# A nanobody on the helical face of a SPOR domain-containing protein

The surface covered by this nanobody was mostly helical: a long helix carrying acidic and aliphatic side chains, flanked by shorter helices that presented a tyrosine and several polar groups. It belonged to a SPOR domain-containing protein from Rhodobacterales. All structures and outcomes here were predicted computationally, and none was checked by experiment.

Target sequence: MKASLSAEDAAVTAAIDAVSRQLSAAVTREVPADTIPKGTRLVQLGAFDSPEIAREQWDKLNRRFAVYLGSKDRVVQKATSGGRVFYRLRAMGFEDIADARRFCSALVSEKADCIPVVTR

Starting nanobody: QVQLVESGGGLVQAGGSLRLSCAASGSISSIYFMGWYRQAPGKERELVAAIINGGFLYYADSVKGRFTISRDNAKNTVYLQMNSLKPEDTAVYYCNFRRLGNGLRPSGSPSYWGKGTPVTVSS

Here is the predicted structure of the unmutated complex.
Amino acid sequence: MKASLSAEDAAVTAAIDAVSRQLSAAVTREVPADTIPKGTRLVQLGAFDSPEIAREQWDKLNRRFAVYLGSKDRVVQKATSGGRVFYRLRAMGFEDIADARRFCSALVSEKADCIPVVTR
Amino acid sequence: QVQLVESGGGLVQAGGSLRLSCAASGSISSIYFMGWYRQAPGKERELVAAIINGGFLYYADSVKGRFTISRDNAKNTVYLQMNSLKPEDTAVYYCNFRRLGNGLRPSGSPSYWGKGTPVTVSS
Repeated sequence: MKASLSAEDAAVTAAIDAVSRQLSAAVTREVPADTIPKGTRLVQLGAFDSPEIAREQWDKLNRRFAVYLGSKDRVVQKATSGGRVFYRLRAMGFEDIADARRFCSALVSEKADCIPVVTR
Repeated sequence: QVQLVESGGGLVQAGGSLRLSCAASGSISSIYFMGWYRQAPGKERELVAAIINGGFLYYADSVKGRFTISRDNAKNTVYLQMNSLKPEDTAVYYCNFRRLGNGLRPSGSPSYWGKGTPVTVSS
């Protein structure tokens, strides 16, 4: 039997909203960048002037994308380029490159920055 | 694409238990919503439990603490364990898988339904 698309969509949306409220109450797990094995598939969500700004952006993204980000670990990685210090915001917990690409496709389609990366 | 077959329904006395199964054939790697709905005669279909991207669980208030949704990735099967059944749980139970569309919203995304498995809980 075929349910109305609008009623079905409403039920799914309500379930996602309920789960998102639970996830927003949960503590984000953060993995120190220097403990991540080489060759690990991550995604990069942006680069920021401070670790605090990177973490604020994570919280903003998690409110928008809880069903994607809520299962991922936050990584804040200090980096230097041309003498300037900055902080990469990354997510960890991808099974393979296809998983990371699907994740980024969803975010990019909503105008959020996302690039699959591999640790070195 | 994806075909879903429910099983495990039947007649059970109040206080009893049933385990529903939803076996999927085809590729489910991009399915982000796996849910159980029920529809009692003369009622609208309602979502009772779901697994959402990465294993986040949803339960309707009417079934919390009594029903448990789970999946077995090796068998492409989703289960609904229904304990402490009540006569108001009597319904046809339907399995539903959905791909979420762009923007993490279901509008326009593919949706796959099973044929349903009837459950009757006698008092």

Residues are numbered sequentially along each chain, not by an antibody scheme. Every mutation was in the binder, and each variant was built on the best design so far.

## The CDR2 and CDR3 contacts

The F56V variant, altered in CDR2, was predicted to associate with the target more readily than the starting design. Phe56 had lain against target Val19, Leu23 and Ser71. Valine kept the two hydrophobic partners and gave up the serine, while binder Tyr58 gained contact with Val19. A compact aliphatic group may fit this patch more comfortably than a ring. F56V was carried forward.

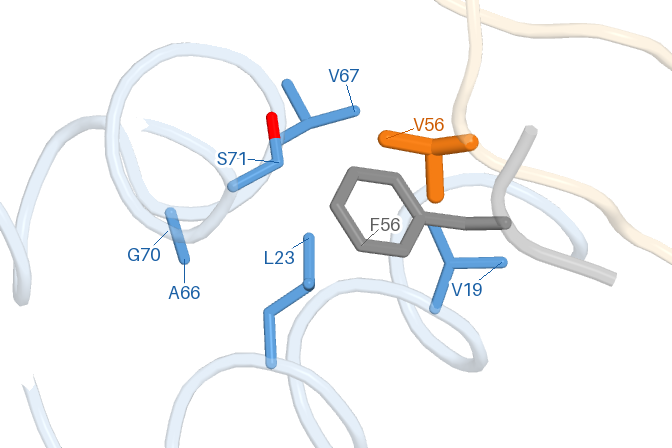
F56V near target Val19, Leu23 and Ser71, with the old side chain gray, the new one orange and target residues blue. Throughout, dashed lines are the polar contacts of just the one model drawn; only those that persist from model to model count as bonds in the text.

Once I52Q in CDR2 and G103R and L104I in CDR3 were introduced, the nanobody became a much weaker binder in the model. Ile52 had contacted target Ala15, Ile16 and Val67, Leu104 had rested on Val67 and Tyr68, and Gly103 had grazed Tyr68. No reliable pose emerged. A polar glutamine among hydrophobic residues was one plausible cost, but the three effects could not be separated, and the variant was dropped.

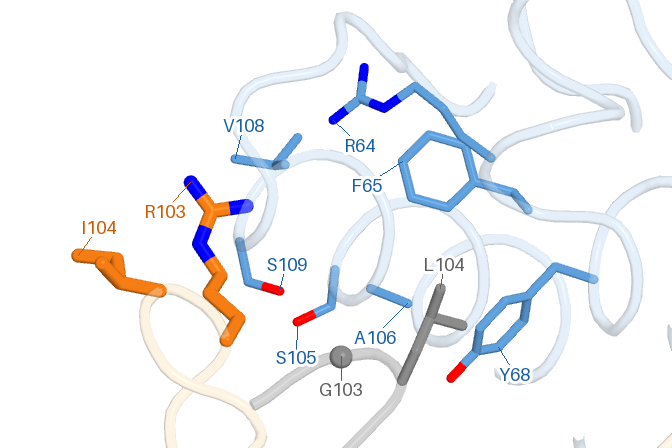
L104I and G103R, laid onto the earlier pose, near target Phe65, Tyr68, Ala106 and Ser109.

## CDR1 and position 56

The binder with S30G in CDR1 roughly matched the best design so far in predicted binding. Ser30 had no stable partner, and glycine only brushed target Arg102, as might be expected at the rim of an interface. Ser30 stayed.

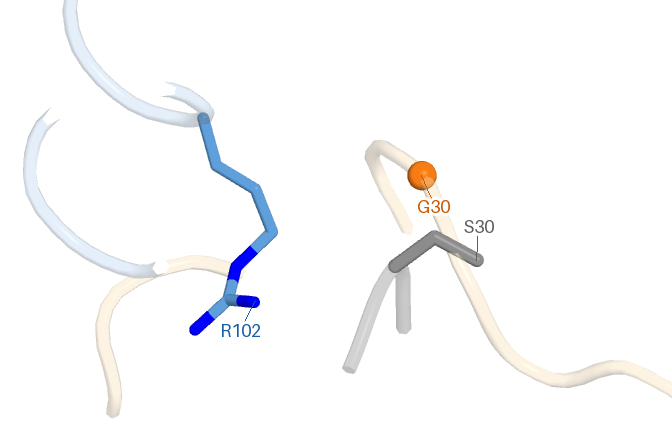
S30G beside target Arg102.

The binder bearing V56I was expected to stick to the target about as well as the best design so far. Isoleucine retained target Val19 and Leu23 and also reached Val67, but the extra methylene brought no clear benefit. Valine was retained.

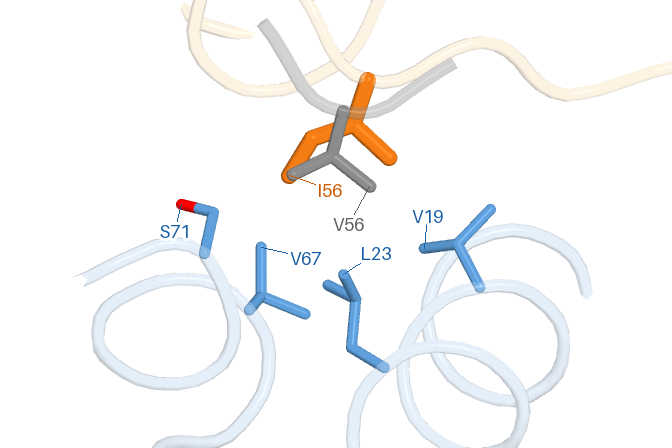
V56I near target Val19, Leu23, Val67 and Ser71.

Following I31D and Y32I in CDR1, the complex showed essentially unchanged predicted binding. Position 31 had no lasting contact before or after, and isoleucine lost the faint touch of Tyr32 on target Tyr68. Both side chains seemed peripheral, and neither mutation was kept.

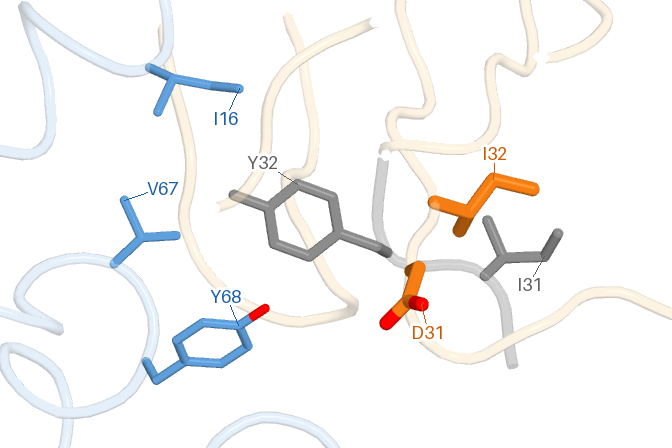
Y32I and I31D near target Ile16, Val67 and Tyr68.

Against the best design so far, Y32N and F33W in CDR1 were predicted to make the nanobody a better binder. Asn32 made no persistent contact. Phe33 had covered target Val12, whereas Trp33 spanned Val12 and Ala15, and binder Leu100 also settled on Val12. The broader indole plausibly covered these small hydrophobic residues more fully, though it was not tried alone. Both mutations were adopted.

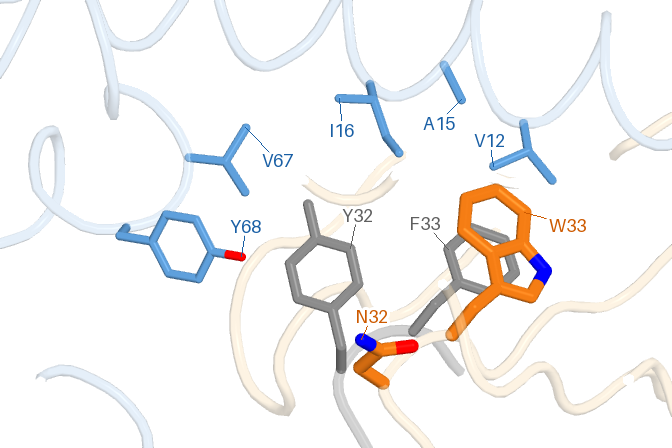
F33W and Y32N near target Val12, Ala15, Ile16 and Tyr68.

## CDR3 across the helices

The variant carrying I52V in CDR2 with P106R and S111I in CDR3 was predicted to associate far less readily than the best design so far. Ile52 had touched target Ile16, Pro106 had lain on Asp9 and Val12, and Ser111 had hydrogen-bonded to Glu8. Isoleucine cannot make that side-chain bond, and losing proline may have loosened the loop, but without a dependable pose these remained guesses. The variant was discarded.

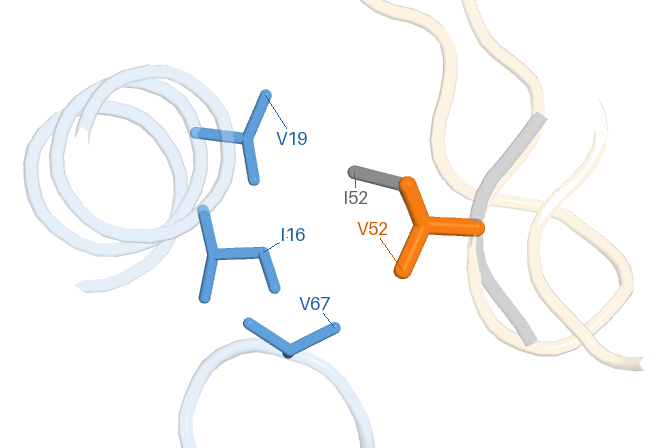
I52V, laid onto the earlier pose, near target Ile16, Val19 and Val67.

With G101N and G103N introduced into CDR3, the model gave a tighter binder. Position 101 went from no stable contact to skimming target Tyr68. Asn103 lay against target Glu110, replacing a hydrogen bond from the Gly103 backbone. Between them, the unchanged binder Asn102 gained a backbone hydrogen bond to Tyr68, contact with Ala106 and a hydrogen bond to Ser109. Replacing two flexible glycines may have steadied the loop in this arrangement. The pair was carried forward.

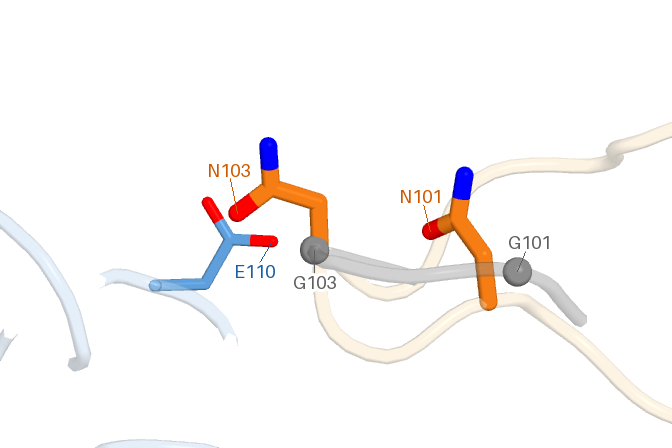
G103N and G101N with target Glu110.

The binder with V56F in CDR2 and R105E in CDR3 fell far short of the best design so far in predicted binding. Arg105 had contacted target Thr13 and formed a salt bridge with Asp17. Glutamate kept neither and would probably be repelled by this acidic helix. Phe56, already less favored than valine, held target Val19 and Leu23 but lost Val67. The pose shifted, and binder Arg98 lost its salt bridge to Glu8, although binder Arg45 gained one. Neither mutation was kept.

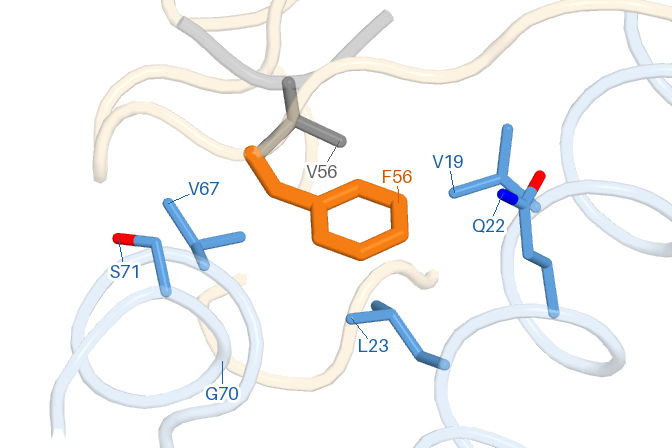
V56F near target Val19, Leu23, Val67 and Ser71.

## Position 53 and the Tyr68 region

The binder bearing N53D in CDR2 with L104V and P106A in CDR3 was expected to stick less well than the best design so far. It took a different pose, in which position 53 left target Tyr68 and formed a salt bridge with target Arg102, close to the like charge of Asp99. Val104 only grazed Ile16, where leucine had covered Ile16, Val67 and Tyr68, and Ala106 of the binder barely reached target Val12. The smaller side chains may have given up too much hydrophobic contact. The variant was set aside.

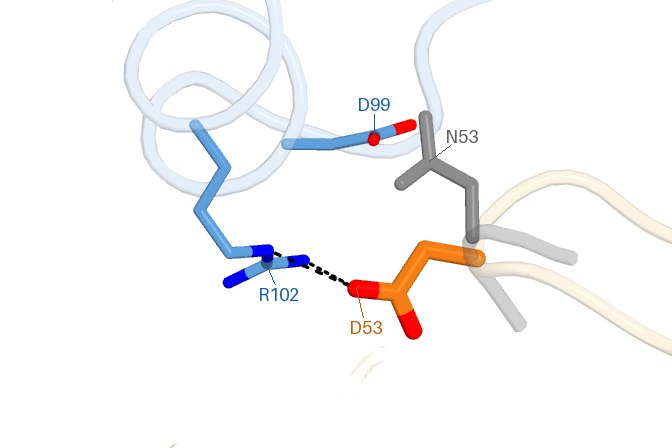
N53D near target Asp99 and Arg102, with the old binder laid onto the new pose.

Following W33R in CDR1 and N53F in CDR2, the complex showed severely impaired predicted binding. Arg33 lost the tryptophan's contacts with target Val12 and Ala15, and Phe53 traded Tyr68 for a glancing touch on target Arg102. As the pose shifted, binder Leu47, Ile52 and Val56 also lost hydrophobic contacts. A charged group probably suited the Val12 patch poorly, though Phe53 may have contributed. Both were rejected.

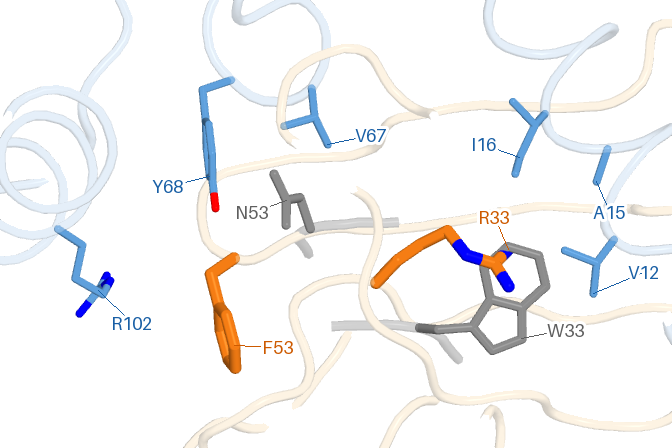
W33R and N53F near target Val12, Ala15, Tyr68 and Arg102.

Against the best design so far, N53Y in CDR2 with N102L and P106K in CDR3 was predicted to leave a poorer binder. Tyr53 added target Val67 to its Tyr68 contact, and Leu102 touched Phe65, Tyr68, Ala106 and Glu110. However, the hydrogen bonds of Asn102 disappeared, Lys106 lost the proline's hold on Asp9 and Val12, and binder Leu104 came away from Val67 and Tyr68. The new packing apparently did not compensate, and the variant was dropped.

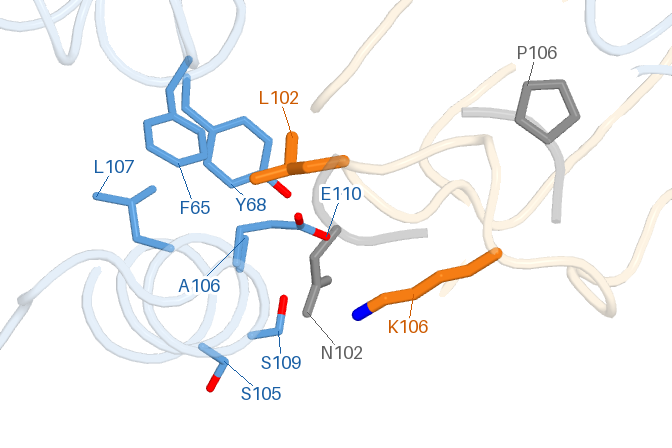
N102L and P106K, with target Phe65, Tyr68, Ala106, Ser109 and Glu110 shown.

## The acidic patch and the Val67 region

The variant with N53S and L57T in CDR2 and S111R in CDR3 was predicted to associate more readily than the best design so far. Ser53 touched target Tyr68 more lightly than asparagine had, and position 57 skimmed Val19 before and after. Arg111 replaced a hydrogen bond to target Glu8 with salt bridges to Glu8 and Asp9. This charge pairing was the likeliest explanation, although it was not isolated. All three mutations were adopted.

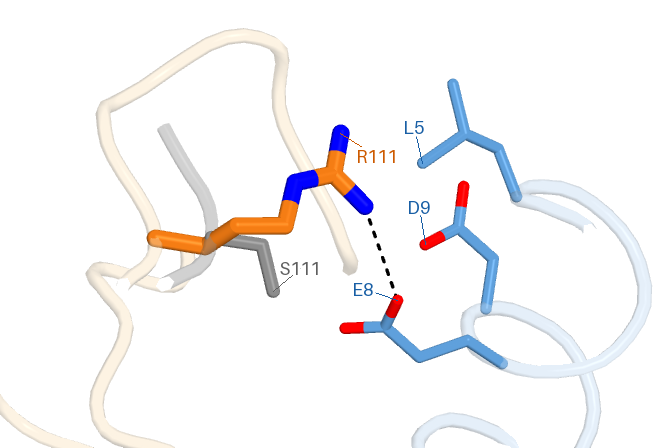
S111R near target Leu5, Glu8 and Asp9.

Once V56I and T57L were introduced into CDR2, the nanobody became a much weaker binder in the model. Ile56 added target Val19 to Leu23 and Val67, position 57 still only brushed Val19, and binder Asn102 lost target Ala106. These contacts did not explain so large a drop, particularly as V56I had been neutral earlier and Leu57 had been present in previous best designs. Val56 and Thr57 stayed.

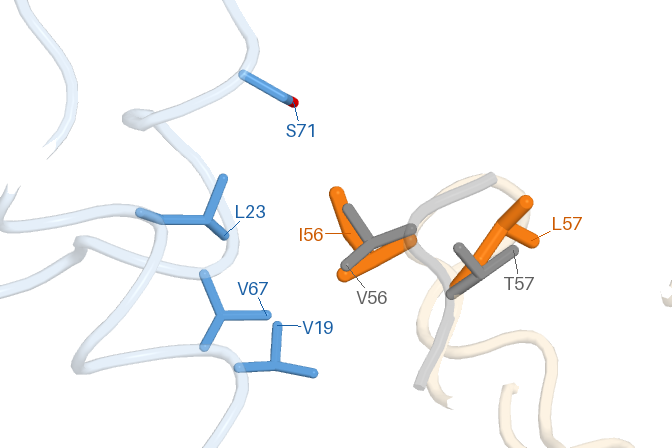
V56I and T57L near target Val19, Leu23 and Val67.

The binder with L104K in CDR3 greatly underperformed the best design so far in predicted binding. Leu104 had bridged target Ile16, Val67 and Tyr68. Lysine kept only Tyr68, adding a hydrogen bond to it, while binder Asn102 lost its backbone bond to Tyr68 and its contact with Ala106. This single mutation suggested that the hydrophobic leucine both filled the site and supported the neighboring loop. Leu104 was retained.

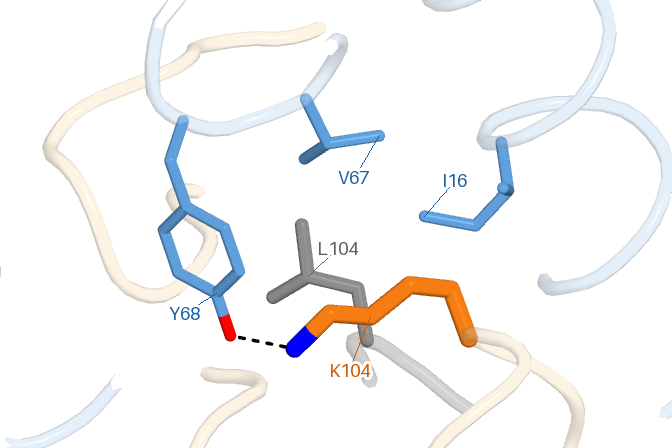
L104K near target Ile16, Val67 and Tyr68.

## The interface as a whole

The best design overall carried Y32N, F33W, N53S, F56V, L57T, G101N, G103N and S111R. It was predicted to bind far better than the starting nanobody, with moderate confidence in the modelled interface.

Final nanobody: QVQLVESGGGLVQAGGSLRLSCAASGSISSINWMGWYRQAPGKERELVAAIISGGVTYYADSVKGRFTISRDNAKNTVYLQMNSLKPEDTAVYYCNFRRLNNNLRPSGSPRYWGKGTPVTVSS

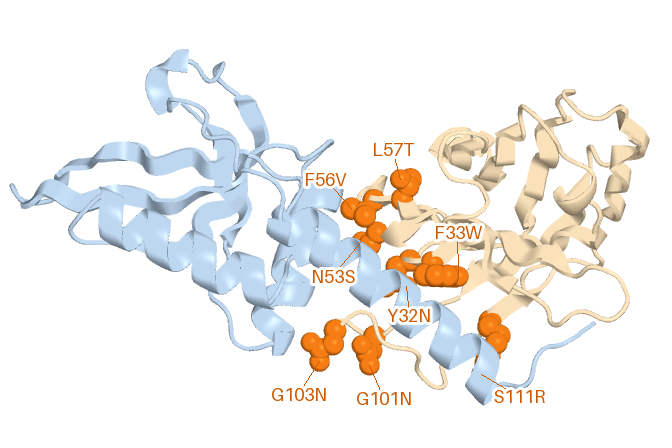
The final complex, with the target pale blue, the binder pale orange and side chains that differ from the start as orange spheres.

The predictions favored a hydrophobic center: binder Trp33 and Leu100 over target Val12 and Ile16, Ile52 on Ile16, Tyr58 on Ala15 and Val19, a compact Val56 against Leu23 and Val67, and Leu104 across Ile16, Val67 and Tyr68. Along the acidic helix they favored positive charge, with binder Arg98 and Arg111 facing Glu8 and Asp9, and Arg105 facing Asp17. They also favored Pro106 over Asp9 and Val12, and the hydrogen-bonding Asn102 and Asn103 toward target Tyr68, Ser109 and Glu110. Binder positions 30 to 32 appeared tolerant.

The clearest things to avoid were lysine at binder position 104 and phenylalanine at 56. On weaker evidence, from combined mutations, the predictions also disfavored charge at 33, an acid at 105, an acidic or aromatic residue at 53, and replacing Ile52, Asn102 or Pro106.